A minibinder for a YceI-like protein from Persicobacter

A phenylalanine on a loop, flanked by a lysine and a leucine, is the landmark of this site on the lipid/polyisoprenoid-binding YceI-like domain-containing protein of Persicobacter. Nearby, a helix and further loops mix nonpolar side chains with charges of both signs.

Target sequence: MVLLPEGEFKGQLIWDEECEMEVFGTTNVSHFSCYYRHEELEEVRFDLNFQEENQGLAAHLKGAEIAVPIEAFKCRLPGMTKDFRHLLKYKEFPNLKMEMHRLLIPEQGWSSTSADMEVTYEIAGAKKAFTTPVQLEKSKDGQYYISGETAVDIRDFGLEPPVKFLGAVKVEPMVTLKFKMAVQIDRLL

Starting binder, 64 residues: GKISEEEAAAIVKIAIERGFTDPIDVLYMLSGDDDDDDEEEEYDEDDIRLILSVLRRERERRRQ

The predicted pose of the binder on its target:
């Protein structure tokens, strides 16, 4: 259990080779997932400076944006990967972007409850803001990770839900955007 | 449709032997490359629905 210190403390969100993103969707007959795993060894770090606010701690992030190439996503079949890339209009809009604005940890801390993250996703040239619950997890290797899931309606990004295979497969407009990032907290008790 | 139930059963059997049991995966197996504008339609809508119905029954049988 991690007890929050009184007052300000620091940490970092880290986008490294253990981090991933997933787009999960459903259809009338089954479901699908397309995954991105960060392949580069160079990591990107975003400072977290937590301050007391109301009933918890908040960290404000400035310019904390991740751009994931659509072509780097893989689904379980090559044809599915091709359709996924075309759905997202990858030739015109080659990146899925996630900008992180604010991380809110409730008074009782991460070990007992989820935190909230304010994020903006940019997909196919459209931006939409969300507040998404996130969980702090400690892996078997002793690393800390933050993970979140955001339900989005792809029509809000100007995308049409696909109908494939002569109408036999109809993709639901609600999809789930999932991410996992490494986290470091400088004052863990 | 263009195919019989016996033909659909053979297709489903082949798909399962190749490790494809999910309906979407079977359909991708059957359609090939979506960018091939020269490709003649091998299966019409009735064929696809028959294949999926046979697949559903076979999956239920294997669960029991």
């Amino acid at each position: 259990m991690v007890l929050l210190p009184e007052g300000e403390f620091k940490g970092q969100l880290i986008w490294d080779e253990e981090c991933e993103m997933e787009v999960f969707g459903t259809t009338n007959v089954s479901h699908f997932s397309c995954y991105y795993r960060h392949e580069e060894l160079e990591e990107v770090r975003f400072d977290l400076n937590f301050q007391e606010e109301n009933q918890g701690l908040a960290a404000h992030l400035k310019g904390a944006e991740i751009a994931v190439p659509i072509e780097a996503f893989k689904c379980r079949l090559p044809g599915m990967t091709k359709d996924f890339r075309h759905l997202l209009k990858y030739k015109e809009f080659p990146n899925l972007k996630m900008e992180m604005h604010r991380l809110l940890i409730p008074e009782q801390g991460w070990s007992s409850t989820s935190a909230d993250m304010e994020v903006t996703y940019e997909i196919a040239g459209a931006k939409k803001a969300f507040t998404t619950p996130v969980q702090l997890e400690k892996s078997k290797d002793g690393q800390y990770y933050i993970s979140g899931e955001t339900a989005v309606d792809i029509r809000d990004f100007g995308l049409e839900p696909p109908v494939k295979f002569l109408g036999a497969v109809k993709v639901e407009p609600m999809v789930t955007l999932k991410f996992k990032m490494a986290v470091q907290i400088d004052r863990l008790l | 449709g263009k195919i019989s139930e016996e033909e659909a059963a053979a297709i489903v059997k082949i798909a399962i032997e190749r490790g494809f049991t999910d309906p979407i995966d079977v359909l991708y197996m059957l359609s090939g490359d979506d960018d091939d504008d020269d490709e003649e339609e091998e299966y019409d809508e009735d064929d696809i629905r028959l294949i999926l119905s046979v697949l559903r029954r076979e999956r239920e049988r294997r669960r029991q």

The structures and binding effects described here may be plausible, but all are computed and none is measured.

At the start, binder helix 2 lays Pro23, Ile24, Leu27 and Tyr28 across the site, the last two against the target's loop phenylalanine, Phe165. Binder Asp22 and Asp25 pair with target Arg76. Each mutant is made from the best design so far, called the parent, and compared with it. Swapped residues always belong to the binder, and the partners named for them belong to the target.

Mutant 1. Ile24Leu and Ser31Arg in helix 2 accompany Glu45Ala in helix 3. Ile24 rests on target Thr27, Val29, Ser30 and Val169, while Ser31 only grazes Phe165 and Glu45 grazes Leu166. The mutant ranks better and becomes the parent. Leu24 trades Thr27 for Met80, and Ala45 stays peripheral. Arg31 forms a salt bridge with Asp83, hydrogen-bonds to the Gly79 backbone and leans on Phe165. These gains plausibly outweigh the like charge of nearby Lys164, though no swap is tested alone.

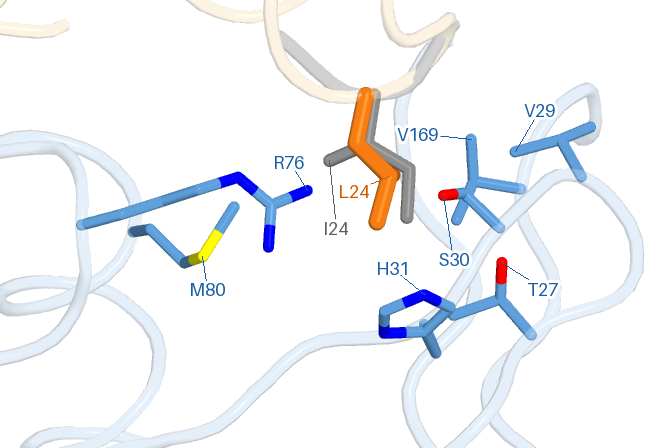
Ile24Leu, with the old side chain gray, the new one orange and target residues, including Val29, Ser30, Met80 and Val169, blue. Dashes in these pictures mark polar contacts in a single prediction; the description keeps to bonds found in a majority of the models.

Mutant 2. Leu27Pro, Arg31Tyr and Ile48Met alter three helical residues that touch target Phe165; Arg31 also pairs with Asp83, and Ile48 reaches Leu166. The result ranks far worse, with no reliable bound structure. Proline may disrupt helix 2, and tyrosine cannot keep the salt bridge.

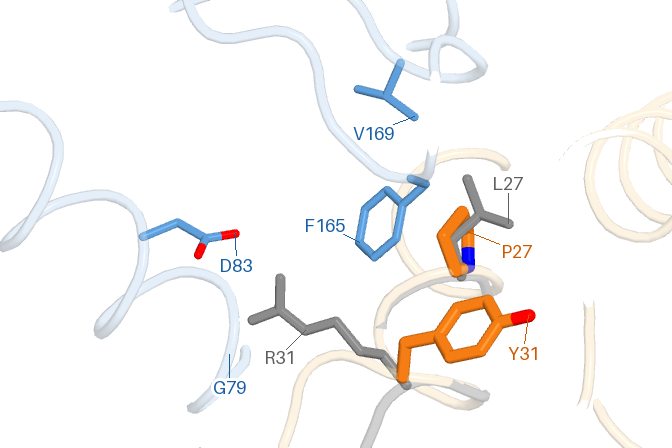
Arg31Tyr and Leu27Pro beside target Gly79, Asp83, Phe165 and Val169.

Mutant 3. Tyr28Asn joins Arg31Asn and Ile48Tyr. All three original residues meet target Phe165, and Tyr28 also covers Leu77, Gly79 and Met80 while hydrogen-bonding to Asp83. This combination ranks far worse. Asn28 scarcely reaches those partners, and Asn31 keeps only Phe165. Tyr48 retains Phe165 and Leu166, and binder Ala45 gains Leu166. The short asparagines probably leave too much of the target helix uncovered.

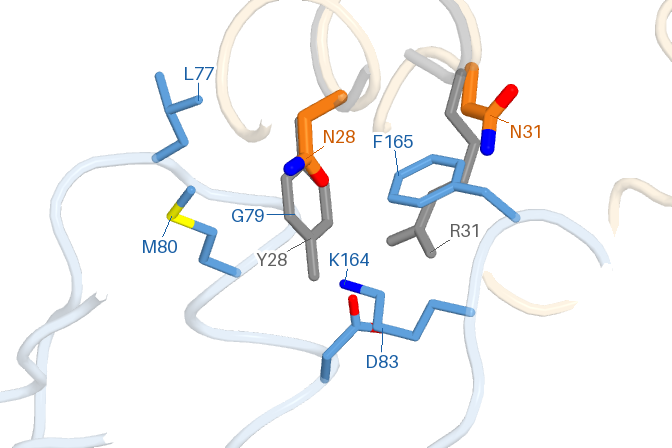
Tyr28Asn and Arg31Asn with target Leu77, Gly79, Met80, Asp83 and Phe165.

Mutant 4. The swaps are Asp22Glu, Asp25Tyr and Asp44Glu. Asp22, just before helix 2, and Asp25, within it, both pair with target Arg76, while loop residue Asp44 brushes Leu166. The mutant ranks far worse, and its placement is uncertain. A bulky, neutral ring at position 25 would forfeit one salt bridge, though the longer acids may share the blame.

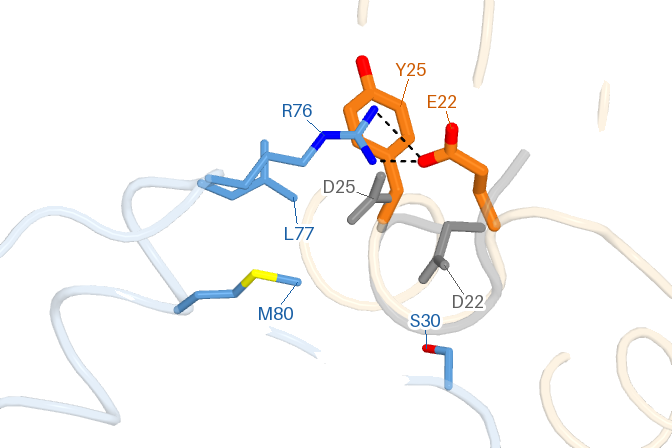
Asp25Tyr and Asp22Glu near target Ser30, Arg76, Leu77 and Met80.

Mutant 5. Pro23Met and Asp25Trp change the start of helix 2, and Tyr43His changes the long loop that follows it. Pro23 sits on target Val29, Asp25 lies against Arg76 and Leu77, and Tyr43 skims Leu166. The design ranks far worse and has no dependable pose. Loss of charge and crowding beside Arg76 are plausible causes, as is removing a proline suited to a helix's first turn.

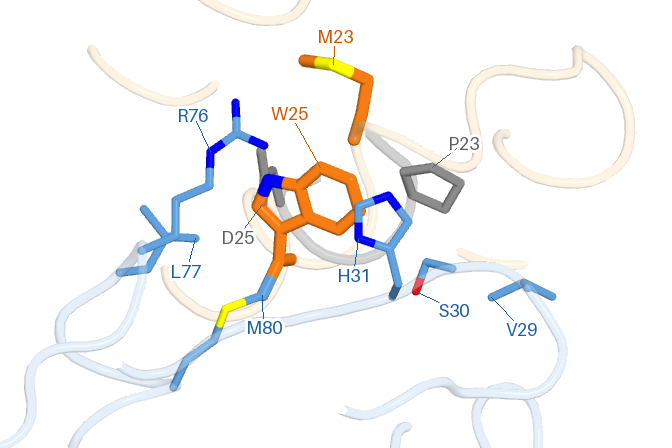
Asp25Trp and Pro23Met with target Val29, Ser30, Arg76 and Leu77.

Mutant 6. Leu24Ala, Tyr28Trp and Ile48Met resize three packing residues. Leu24 and Tyr28 share target Met80, while Tyr28 and Ile48 share Phe165. Together the swaps rank far worse, leaving the new contacts unresolved. Alanine may open a gap, while tryptophan adds bulk and lacks the hydroxyl that tyrosine offers Asp83.

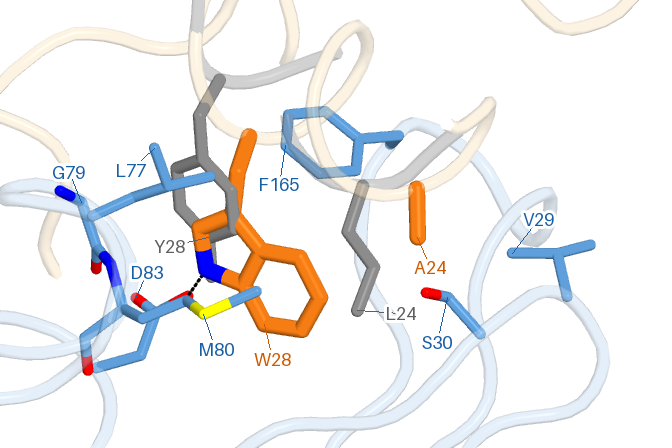
Tyr28Trp and Leu24Ala among target Val29, Leu77, Met80, Asp83 and Phe165.

Mutant 7. Leu27Arg alone replaces the helix 2 leucine lying against target Phe165. It ranks far worse, and no convincing complex emerges. The likely difficulty is accommodating a long, charged side chain on a nonpolar patch, close to the positive target Lys164.

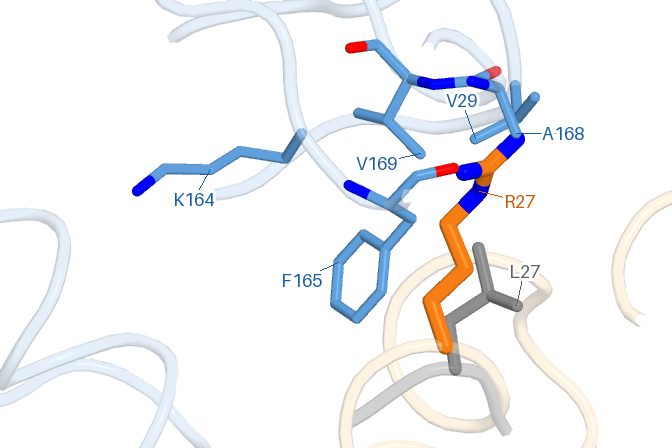
Leu27Arg, overlaid on the parent's pose, with target Val29, Lys164, Phe165 and Val169.

Mutant 8. Asp22Glu adds one methylene to the loop acid that hydrogen-bonds to target Ser30 and pairs with Arg76. The mutant ranks worse. Glu22 makes only glancing contact with target Ser30, His31 and Arg76, although the backbone of binder Leu24 gains a hydrogen bond to Ser30. Since the charge is unchanged, aspartate's shorter reach appears to matter.

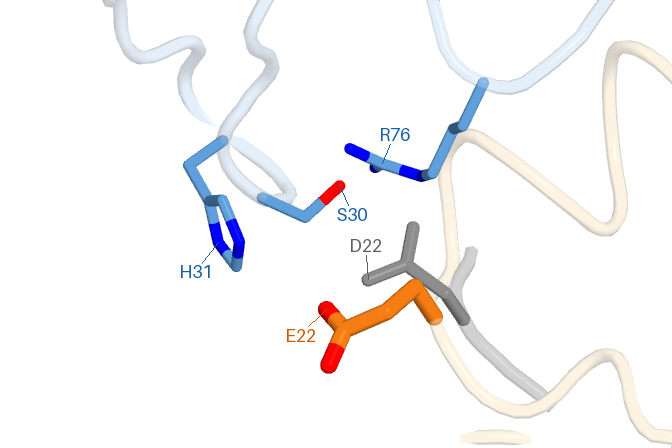
Asp22Glu beside target Ser30, His31 and Arg76.

Mutant 9. Leu24Phe, Tyr28Arg and Ile48Val come together. Leu24 fits among target Val29, Ser30, Met80 and Val169, Tyr28 spans Leu77 and Phe165, and Ile48 meets Phe165 and Leu166. This set ranks far worse and cannot be placed reliably. Phenylalanine may overfill its space, and arginine, though able to pair with Asp83, may be a poor substitute for an aromatic ring.

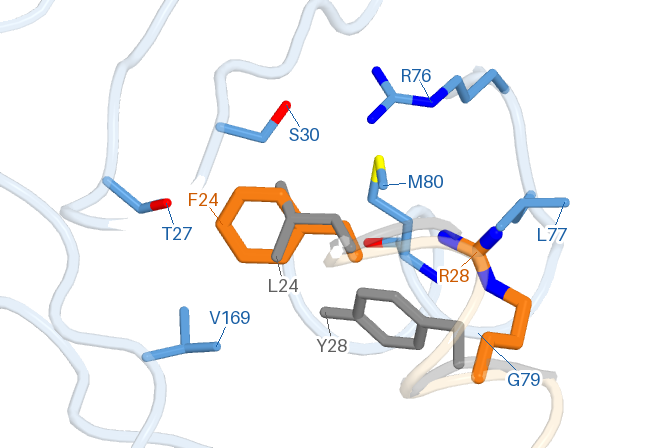
Tyr28Arg and Leu24Phe, overlaid on the parent's pose, with target Ser30, Arg76, Leu77, Met80 and Val169.

Mutant 10. Asp22Pro and Asp25Ser replace both partners of target Arg76, and Arg31Glu reverses the charge facing Asp83. The outcome ranks far worse, without a trustworthy structure. Electrostatics offers a likely explanation: three salt bridges become impossible, and one acid would face another.

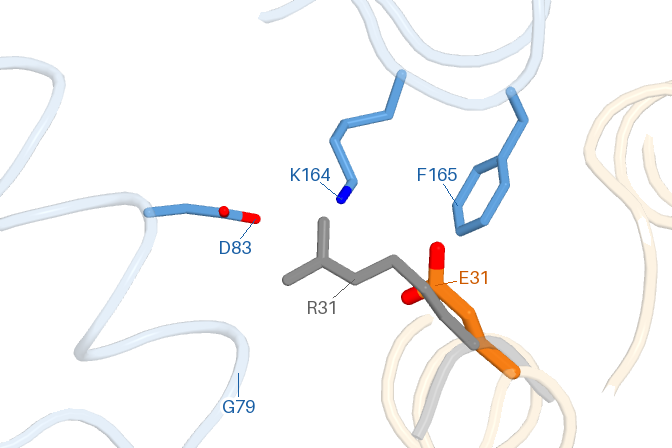
Arg31Glu with target Gly79, Asp83, Lys164 and Phe165.

Mutant 11. Ile14Arg and Ile16Met alter helix 1 residues with no lasting target contact, and Asp35Ala removes a loop acid lying near target Asp83. The mutant ranks better and is the new parent. Arg14 and Met16 stay off the interface, and Ala35 just brushes Lys82. Binder Asp36 now pairs with target Lys82, and Asp37 with Lys164. Relief of repulsion may let the acidic loop settle against the lysines, although helix 1 could contribute indirectly.

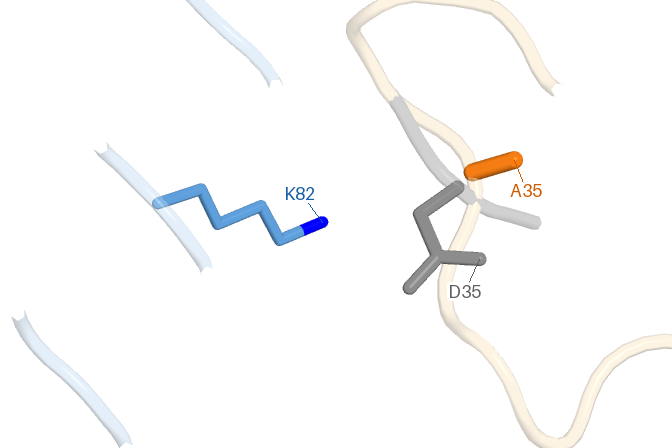
Asp35Ala beside target Lys82.

Mutant 12. Met29Lys puts a charge at a helix 2 position that has no regular partner. It ranks about the same and is not kept. Lys29 also stays clear of the target, which probably explains the tolerance. Binder Asp37 loses its packing against Lys164 at no evident cost.

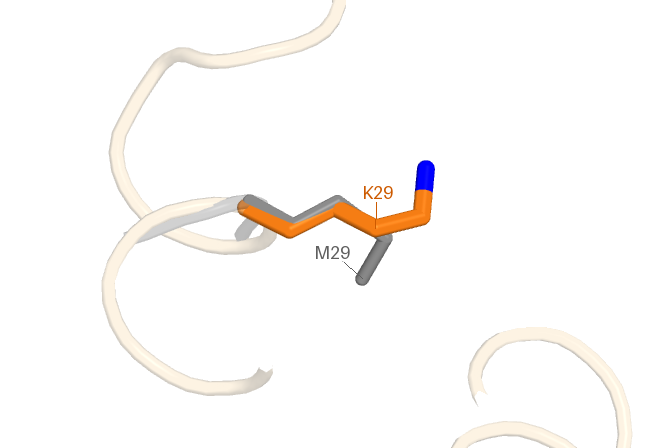
Met29Lys, with no target residue near enough to draw.

Mutant 13. Leu27Ile and Tyr28Gln replace two helix 2 neighbours of target Phe165, while Asp37Glu lengthens the loop acid paired with Lys164. The design ranks far worse. Ile27 keeps Phe165; Gln28 loses it but retains Leu77, Gly79, Met80 and the hydrogen bond to Asp83. Glu37 leaves Lys164. Among other shifts, binder Leu24 moves from Val169 to target His31 and Phe32, Arg31 loses its bond to Gly79, and Ile48 leaves Leu166. Preserving tyrosine's hydrogen bond seems insufficient to hold this interface in register.

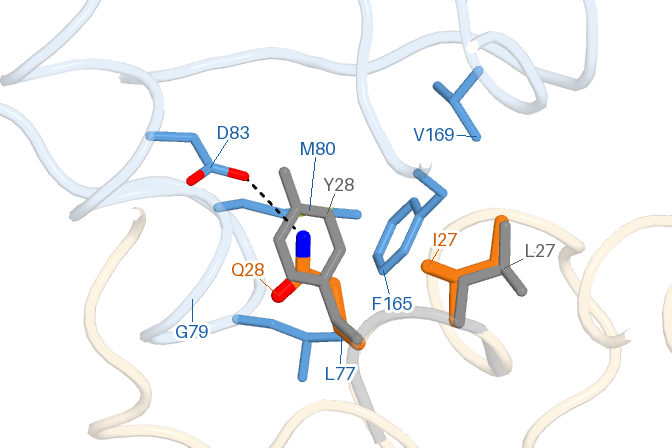
Tyr28Gln and Leu27Ile with target Leu77, Gly79, Met80, Asp83 and Phe165.

Mutant 14. Glu41Met exchanges a loop acid that hardly reaches target Leu166 for a flexible, nonpolar side chain. The mutant ranks better and takes over as parent. Met41 settles on Phe165, and the loop rearranges: the backbones of binder Asp33 and Ala35 replace that of Asp34 in bonding to Lys82, and Asp38 displaces Asp37 at Lys164. Fuller burial of the target's aromatic ring probably helps, perhaps together with the new loop arrangement.

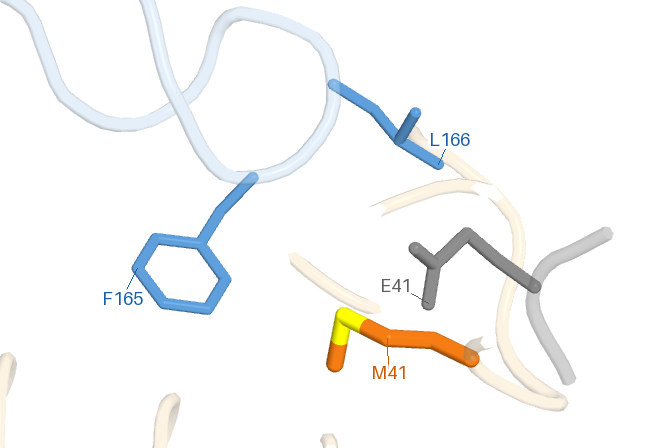
Glu41Met beside target Phe165 and Leu166.

Mutant 15. Lys13Arg in helix 1 and Glu42Ala in the loop change residues without steady partners, while Ile48Val trims a helix 3 contact with target Leu166. The mutant ranks roughly level with the parent, which stays. Val48 only skims Phe165, Leu166 and Ala168, and binder Asp33 loses contact with Pro78, suggesting that this outer packing contributes little.

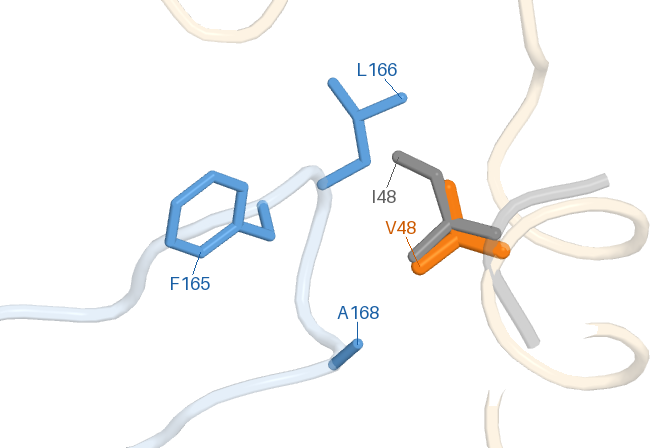
Ile48Val near target Phe165, Leu166 and Ala168.

Mutant 16. Thr21Ser, Asp36Glu and Glu40Asp are all loop swaps. Of the original residues, only Asp36 has a steady partner, target Lys82. The rank is essentially unchanged, and the parent is retained. None of the new side chains holds a contact, and binder Asp33 leaves Pro78, so the salt bridge from position 36 appears dispensable.

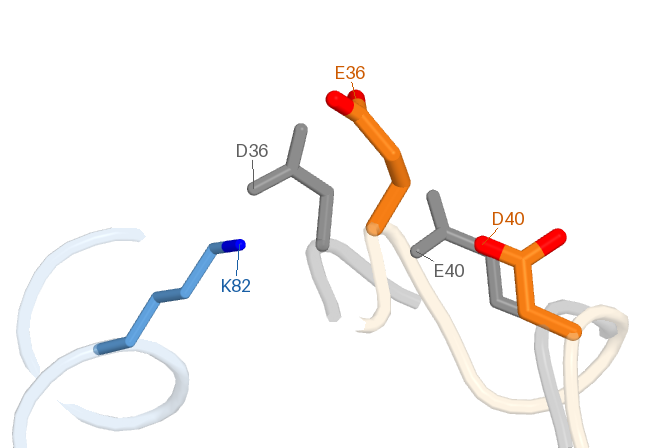
Asp36Glu and Glu40Asp with target Lys82.

Mutant 17. Asp36Gln and Asp38Gln neutralize two loop acids, and Leu52Thr alters a helix 3 residue that grazes target Ala168. Asp36 pairs with Lys82. Asp38, though near Asp83, pairs with Lys164, hydrogen-bonds to the Phe165 backbone and lies against both residues and Leu166. The mutant ranks far worse. Gln38 keeps only Leu166, and Gln36 and Thr52 have no steady partners, although binder Asp34 gains Lys82 and Ile48 gains Ala168. Given mutant 16, losing Asp38 is the likeliest cause, but reduced negative charge or a less stable helix 3 could also matter.

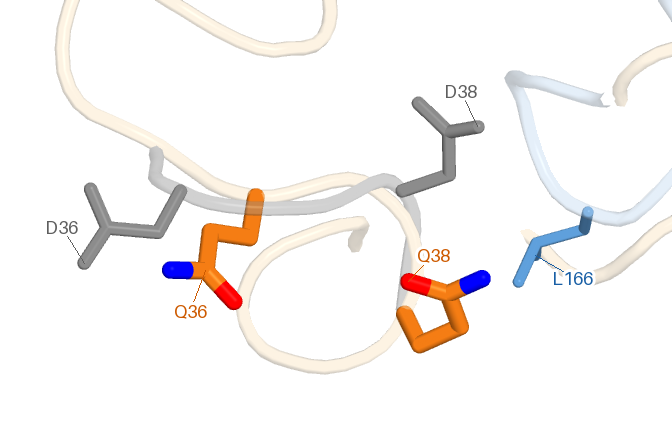
Asp38Gln and Asp36Gln near target Leu166, with the parent overlaid on the mutant's pose.

Mutant 18. Glu42Ala, now on its own, removes a loop acid with no persistent target contact. It ranks about the same and is not adopted. Ala42 likewise finds no partner, and binder Ala35 loses its backbone bond to Lys82. This charge seems to play little part in recognition.

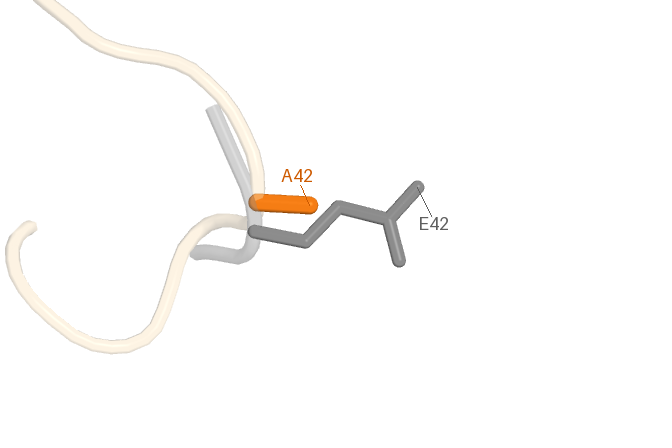
Glu42Ala, with no target residue within drawing distance.

The best design is mutant 14, which ranks far better than the start and has a confidently predicted interface. It carries Ile14Arg, Ile16Met, Ile24Leu, Ser31Arg, Asp35Ala, Glu41Met and Glu45Ala.

Final sequence: GKISEEEAAAIVKRAMERGFTDPLDVLYMLRGDDADDDEEMEYDADDIRLILSVLRRERERRRQ

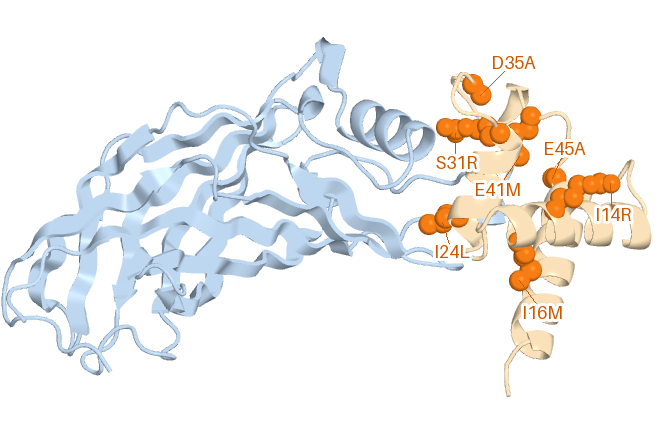
The final complex, with the target pale blue, the binder pale orange and side chains that differ from the start as orange spheres.

The predictions favor a helix with a closely fitted nonpolar face: binder Leu24 against target Val29, Met80 and Val169, and Leu27 and Tyr28 against Phe165, joined by Met41 from the loop. Tyr28 combines aromatic packing with a hydrogen bond, and every mutant replacing it ranks far worse, though each carries other swaps too.

Around that core, the predictions favor matched charges of suitable length: binder Asp22 and Asp25 for target Arg76, Arg31 for target Asp83, and probably Asp38 for target Lys164. They disfavor arginine at position 27 and a longer acid at 22. On the weaker evidence of combined swaps, they also disfavor proline within helix 2 at position 27, bulky rings at 25, and acids at 31 or 35 near target Asp83. Binder positions 29 and 42, which make no steady contact, tolerate the swaps tried.